Substitutions in an antibody Fv modelled against a HARE-type HTH protein

The target was an HTH HARE-type domain-containing protein from Eubacteriales.

Target sequence: MSEFDQFLDIQREIAEATLKIIDKYKGEEAPKKQRTYKLNLVEDILRSAGKPLHISEIIEIAERRFNVTLERDSIVSALVKKVKVGQKFIRTAPNTFSLKKGDGHD

Starting Fv, numbered sequentially along each chain: VH: QVQLVESGGGVVQPGRSLRLSCAASGFTFSEYLMHWVRQAPGKGLEWVAVMSSDGSITDYVDSVKGRFTISRDNSKNTLYLQMNRLRAEDTAVYYCARIGFGLKGSEDEDDDDGKPVWGQGTTVTVSS VL: DIQMTQSPSSLSASVGDRVTITCRASQGISDDLGWYQQKPGKAPKRLIYAASSLASGVPSRFSGSGSGTEFTLTISSVQPEDFVTYYCLQLDSNPLTFGGGTKVEIK

Co-folded model of the target and the binder:
């Protein structure tokens, strides 16, 4: 292994460690922040659809229209938590979600 | 009434920049995906860009990627399009739009979700 | 990207004629297709959504049909205000793409 290859390997490790430290101080790796952005996208999808959608449809639209991968178990868990506390979403049928009625008309 | 009003169009030389604005009223702008659509003189409609309600997600037609930036200020109910390195082919009327997905069973007389709203357009002319 | 081939690019008709406009998608888009009308100097107005659903406030002489890759807009009895341009729009995936347009002209 050349000394230049070793130098590049060390530089890679330093860069990766630096990114870890930056993420730790900023909290940007927090699953909560990631879920918030993806839940906002689910809200956008439901509002633009104008009707209840099955989770499979929500995931498909997120991928096809927004190039965002929603992991089914993660997003369903997040939606169910919001439904339980009465925030933004309701479940209208098994694995089927819409926005809460009564938030006012647009 | 629900309304979108574009502004900021004009005549510019190639390579210059313009920033378009779109003022929204009559609906909760901060809750909606917003789009830009353009139409060159005597030509058809072309989708340009979309931005999610919180601004975290964007997408663009390939011909404008790296040159155009969509943005929004939800506190001002305003959508923007920053257009850099303008080319003659960017000459068009630019529309701001709320498009919706147009899904079967989505339209309801008592519900505005999923219904489209278009502005009147603003004209951008790029010529030497 | 999904290409929308709209035909014809123009047609001539008399008041009362039946007018048919078609769009073909380069790949299946199920029923994620809208039809828009555009008057000169104005923004597009949605006529049909979900391939066959009539938008609110649109006259019943307009109808849409098709699914998958082949779609048709029909005006059963064209009226003087209908001599304008029509576009299909696929809403299946980004980039959203319009057909090339059909100008309906008075004979």
């Amino acid at each position: 292994m050349s000394e230049f290859d070793q130098f590049l390997d060390i530089q890679r490790e330093i860069a990766e460690a630096t990114l870890k430290i930056i993420d730790k101080y900023k909290g940007e790796e927090a699953p909560k922040k990631q879920r918030t952005y993806k839940l906002n996208l689910v809200e956008d999808i439901l509002r633009s659809a104008g009707k209840p959608l099955h989770i499979s449809e929500i995931i498909e639209i997120a991928e096809r229209r927004f190039n965002v991968t929603l992991e089914r178990d993660s997003i369903v868990s997040a939606l169910v938590k919001k439904v339980k506390v009465g925030q933004k979403f309701i479940r209208t049928a098994p694995n089927t979600f819409s926005l809460k009625k009564g938030d006012g008309h647009d | 009434q629900v309304q979108l009003v574009e502004s900021g169009g004009g005549v510019v030389q190639p390579g210059r920049s313009l920033r378009l604005s779109c003022a929204a009223s009559g609906f909760t702008f901060s809750e909606y995906l917003m789009h830009w659509v353009r139409q060159a003189p005597g030509k058809g409609l072309e989708w340009v860009a979309v931005m999610s309600s919180d601004g975290s997600i964007t997408d663009y037609v390939d011909s404008v990627k790296g040159r155009f930036t969509i943005s929004r200020d939800n506190s001002k109910n305003t959508l923007y399009l920053q257009m850099n390195r303008l080319r003659a082919e960017d000459t068009a009327v630019y529309y701001c739009a709320r498009i919706g997905f147009g899904l079967k069973g989505s339209e309801d007389e008592d519900d505005d979700d999923g219904k489209p709203v278009w502005g009147q357009g603003t004209t951008v002319t790029v010529s030497s | 990207d999904i290409q929308m081939t709209q035909s014809p690019s123009s047609l001539s008709a008399s008041v009362g004629d039946r007018v048919t406009i078609t769009c073909r998608a380069s790949q299946g888009i199920s029923d994620d297709l809208g039809w828009y009308q555009q008057k000169p100097g104005k923004a597009p107005k949605r006529l049909i959504y979900a391939a066959s659903s009539l938008a609110s406030g649109v006259p019943s002489r307009f109808s849409g049909s098709g699914s998958g890759t082949e779609f048709t807009l029909t005006i059963s009895s064209v009226q003087p205000e209908d001599f304008v341009t029509y576009y299909c729009l696929q809403l299946d995936s980004n980039p959203l793409t319009f057909g090339g347009g059909t100008k309906v002209e008075i004979k």

All structures and effects on binding were computed, not measured, and reflect a prediction model's assessment of the interface.

Heavy L103F, in CDR-H3, was expected to hurt binding. The leucine had rested against target A49 and K51, and the larger ring also reached L53 and I61. The added contact brought no benefit, so the starting design remained the parent sequence.

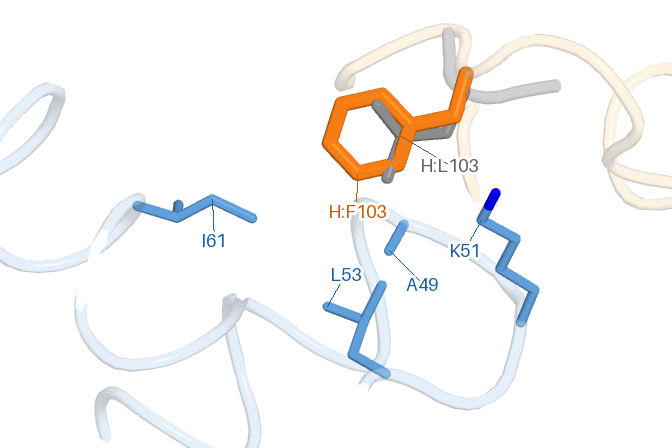
Heavy L103F beside target A49, K51, L53 and I61, with the old side chain gray, the new one orange and target residues blue. Throughout, dashed lines are the polar contacts of just the one model drawn; the discussion ignores those that don't recur across predictions.

With heavy S52N, in CDR-H2, the modelled interface deteriorated sharply. The serine had only grazed target D44, whereas the asparagine made no stable contact and the Fv shifted position. This site may have little room for a larger side chain.

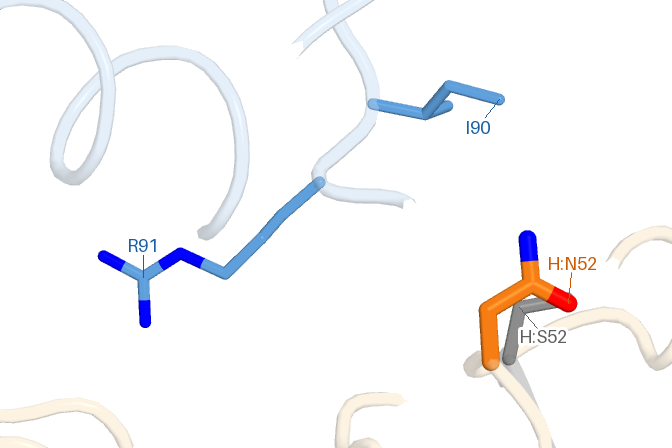
Heavy S52N near target I90 and R91, with the old binder overlaid on the new pose.

Heavy G100Q + light D92Y improved the modelled interface and became the parent sequence. In CDR-H3, glutamine replaced a glycine that skimmed target S48 and hydrogen-bonded to the target R47 backbone. In CDR-L3, tyrosine traded a salt bridge with target R64 for packing, keeping the backbone hydrogen bond. The pose moved, and heavy F101 and S106 gained hydrogen bonds while heavy G114 lost one. Neither substitution could be credited alone.

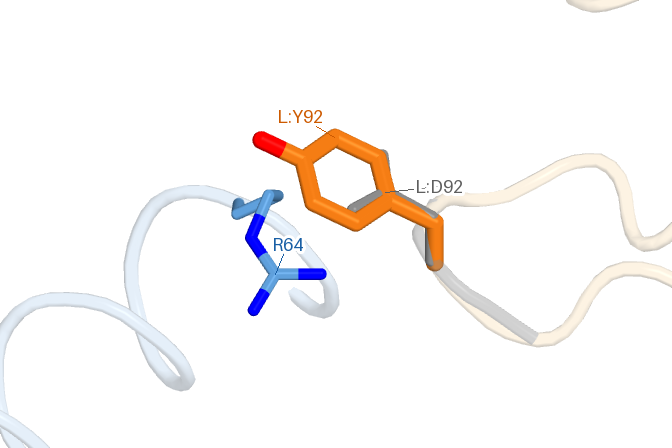
Light D92Y beside target R64, with the old binder overlaid on the new pose.

Heavy G105Q + D108Q + D111Y, all in CDR-H3, with light L91E in CDR-L3, was expected to hurt considerably. Heavy Y111 reached target G50 and K101 and heavy Q108 left G50, while contacts at the other two sites were unchanged. The pose shifted and heavy F101 lost its backbone hydrogen bonds to target S48, which may have outweighed the new packing.

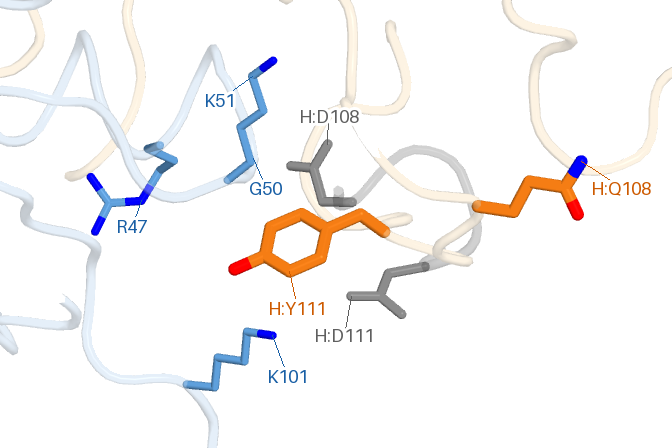
Heavy D111Y and D108Q with target R47, G50, K51 and K101.

For heavy L33V + S52Y with light L91V + Y92D, the modelled interface deteriorated severely. No reliable pose emerged, so the new contacts could not be read. Shortening L33 in CDR-H1, which had lain against target D44 and F66, and again enlarging heavy S52 were both plausible causes.

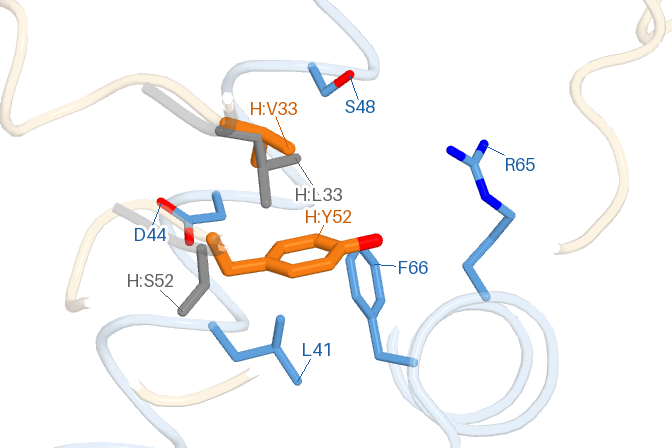
Heavy L33V and S52Y, overlaid on the earlier pose, with target L41, D44, S48, R65 and F66.

Heavy L33A + Q100I + S106Y + D108G was expected to hurt. A33 was apparently too short to reach target F66, and I100 could not supply glutamine's side-chain hydrogen bond to target R47. Y106 packed against target A49 and G50 in place of a hydrogen bond, and G108 lost contact with G50. A backbone bond to target S48 also passed from heavy F101 to heavy G102.

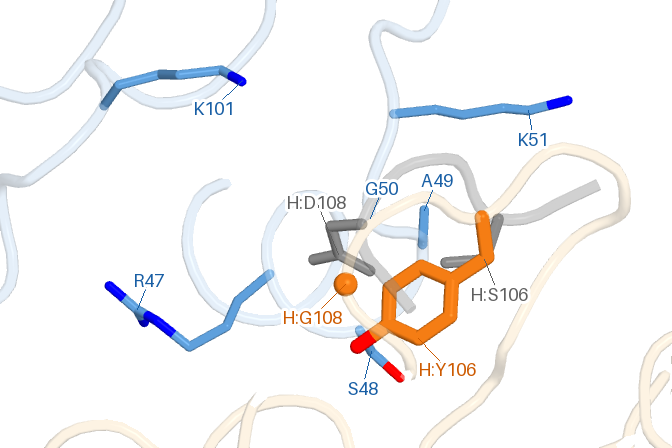
Heavy S106Y and D108G with target R47 to K51 and K101.

The modelled interface also deteriorated with heavy G114Y, in CDR-H3. The glycine had no lasting contact in the parent sequence, and the tyrosine met target V80 in a shifted pose. Heavy Q100 and F101 each lost a hydrogen bond and heavy I57 left target F66, suggesting that the new contact cost established ones.

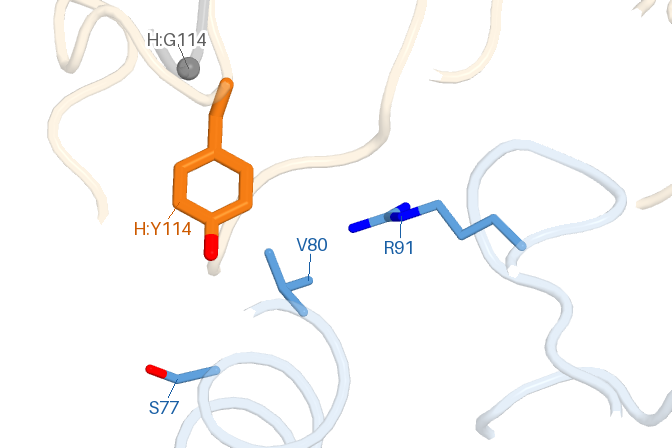
Heavy G114Y near target S77, V80 and R91, with the old binder overlaid on the new pose.

Heavy Q100Y + E107P + D108N + G114Y left the modelled interface about as good as before, and the parent sequence was kept. Y100 and P107 exchanged hydrogen bonds for packing on target S48 and G50, respectively, and N108 left G50. Y114 now lay against target G50, so its effect appeared to depend on the rest of the loop.

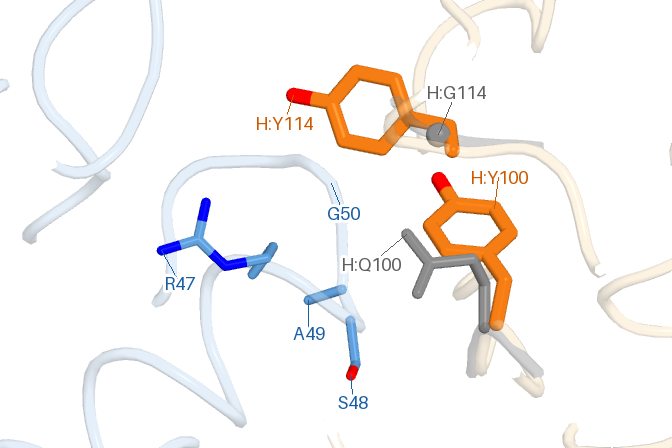
Heavy Q100Y and G114Y with target R47, S48, A49 and G50.

Heavy E31D + F101M + G102L + S106A was expected to help and became the parent sequence. In CDR-H1, D31 kept its packing and backbone bond to target R47 but lost the salt bridge. M101 retained only target S48 from the phenylalanine's broad contacts, A106 traded a hydrogen bond for packing on target G50, and Q100 lost its bond to R47. However, heavy L102 and L103 formed backbone-to-backbone hydrogen bonds with target S48 and A49. Replacing a flexible glycine may have helped the loop align with this helix end, although no substitution was tested alone.

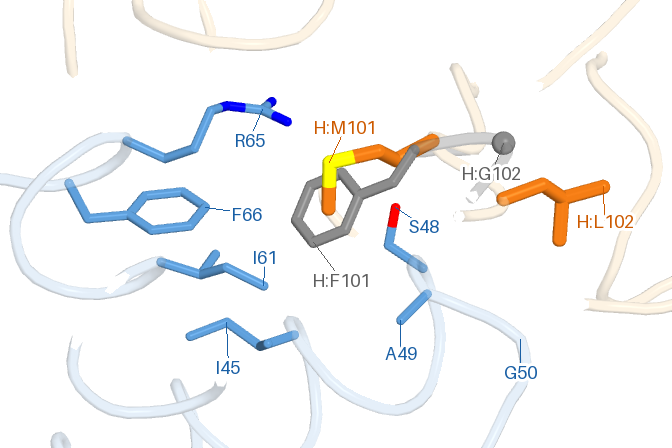
Heavy F101M and G102L with target I45, S48, A49, G50, I61, R65 and F66.

Heavy D31E + Y32V + S53I + D113Q made the modelled interface deteriorate markedly. E31 restored the salt bridge to target R47, but V32 lost the tyrosine's packing on that arginine. In CDR-H2, I53 placed a nonpolar group against target D44, where the serine hydroxyl had made a hydrogen bond. These losses probably mattered more than heavy position 113, which had no stable contact in either form.

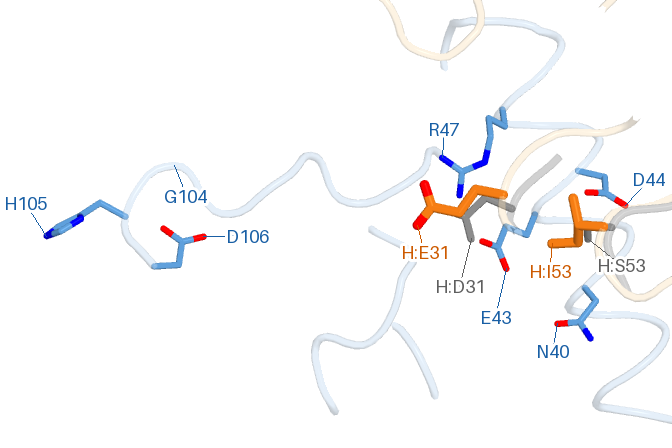
Heavy D31E and S53I with target N40, E43, D44, R47 and G104 to D106.

A large predicted loss followed heavy Q100N + A106D. N100 only brushed target S48, much as the glutamine had brushed R47 and S48, and heavy D106 lost the alanine's contact with target G50. These small changes did not explain the size of the effect, though another negative charge may have been unfavorable in an already acidic loop.

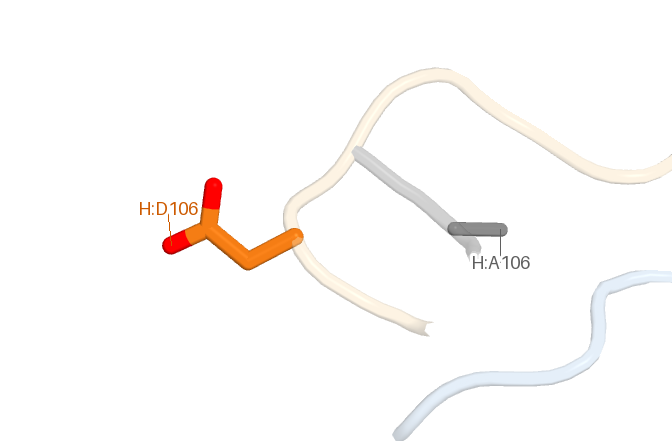
Heavy A106D, with the old binder overlaid on the new pose and no target residue close enough to be drawn.

Heavy E107P was expected neither to help nor to hurt, and was not carried forward. The glutamate had no persistent contact in this parent sequence, and the proline only grazed target G50, consistent with a tolerant position.

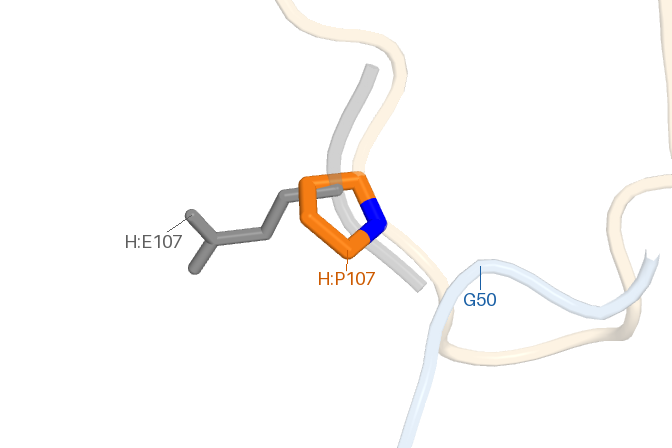
Heavy E107P beside target G50.

Heavy D31W + L102V with light Y92D + L96E was expected to hurt substantially. Heavy W31 extended its packing from target R47 to G104 and H105, and heavy V102 kept the backbone bond to S48. Light D92 and E96 formed salt bridges with target R64 and R65, while light N94 lost its bond to the R65 backbone. The cause was unclear, but charges at an interface must shed water, a cost that salt bridges do not always repay.

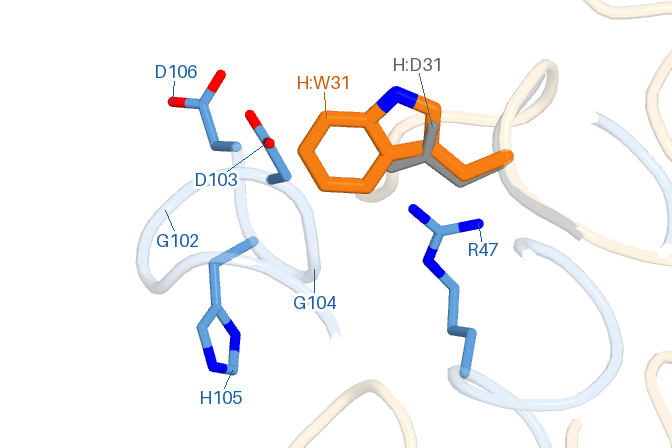
Heavy D31W near target R47 and G102 to D106, with the old binder overlaid on the new pose.

With heavy Y32F + M101F + A106Y + D108G, the modelled interface deteriorated. F32 and Y106 preserved packing on target R47 and G50, and position 108 remained out of contact. F101 reached target R65 but lacked the methionine's backbone hydrogen bond to S48, a possible source of the decline.

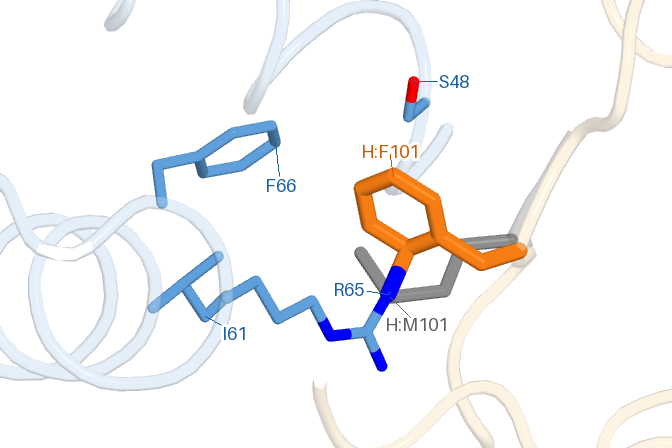
Heavy M101F with target S48, I61, R65 and F66.

Heavy D112Y + light Y92D was expected to hurt greatly. Heavy position 112, in CDR-H3, made no stable contact before or after, while light D92 added a salt bridge to its other contacts with target R64. This pointed toward a preference for tyrosine at light 92, although an indirect effect of heavy Y112 could not be excluded.

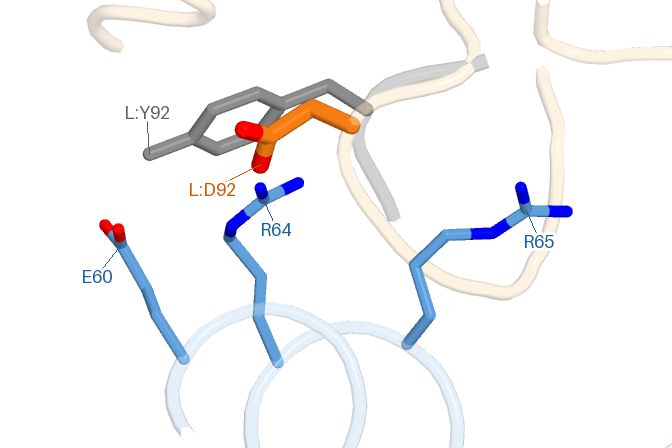
Light Y92D with target E60, R64 and R65.

Light D32V, in CDR-L1, improved the modelled interface and became the parent sequence. It removed a salt bridge with target R64, and the valine made no lasting contact of its own. Instead, heavy Q100 regained its bond to the target R47 backbone, and heavy M101 added a backbone bond to S48 and packing on A49. The benefit therefore seemed indirect, perhaps from letting CDR-H3 seat more closely.

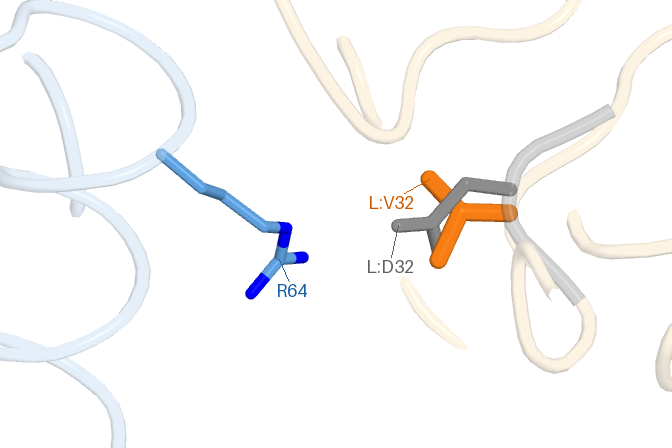
Light D32V beside target R64.

Heavy Y32D + M101F + L102I with light N94Y caused the modelled interface to deteriorate steeply. Heavy D32 largely lost the tyrosine's packing on target R47. Heavy F101 reached target I45 and R65 but lost a backbone bond to S48, whereas heavy I102 kept its own. In CDR-L3, light Y94 gained packing on target F66 but lost the bond to the R65 backbone. Extra aromatic contact apparently did not make up for these losses.

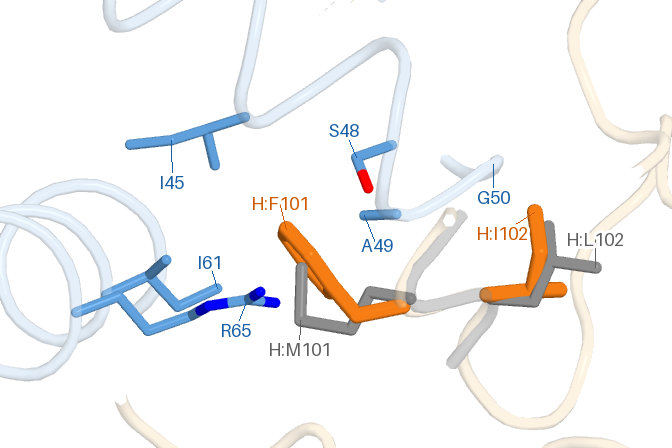
Heavy M101F and L102I near target I45, S48 to G50, I61 and R65, with the old binder overlaid on the new pose.

The best design carried heavy E31D + G100Q + F101M + G102L + S106A and light D32V + D92Y. Its modelled interface was confidently predicted and much improved over the start.

Final sequence: VH: QVQLVESGGGVVQPGRSLRLSCAASGFTFSDYLMHWVRQAPGKGLEWVAVMSSDGSITDYVDSVKGRFTISRDNSKNTLYLQMNRLRAEDTAVYYCARIQMLLKGAEDEDDDDGKPVWGQGTTVTVSS VL: DIQMTQSPSSLSASVGDRVTITCRASQGISDVLGWYQQKPGKAPKRLIYAASSLASGVPSRFSGSGSGTEFTLTISSVQPEDFVTYYCLQLYSNPLTFGGGTKVEIK

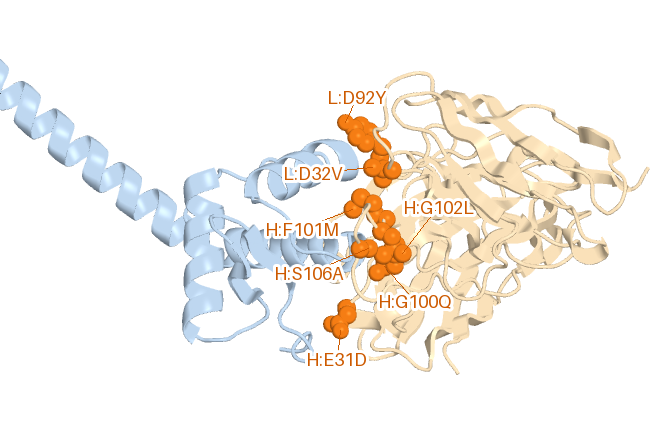
The final complex, with the target pale blue, the binder pale orange and side chains that differ from the start as orange spheres.

Overall, the predictions favored a CDR-H3 hydrogen-bonded along target R47 to K51, largely through backbone atoms. The preferred loop had glutamine at heavy 100, flexible or aliphatic side chains at 101 to 103 and alanine at 106. The predictions also favored an aromatic heavy 32 against target R47, a small heavy S52, and the hydroxyl of heavy S53 at target D44. Nonpolar heavy L33 and I57 covered target F66, with I57 also meeting Y37 and L41. Near target R64 and R65, the preferred residues were uncharged: light V32, Y92 and a hydrogen-bonding N94. Many of these preferences were inferred from combined substitutions and remained tentative.

The predictions argued against enlarging heavy 52 or 103, adding bulk that displaced CDR-H3 from target S48, and placing acidic residues opposite target R64 and R65 simply to form salt bridges.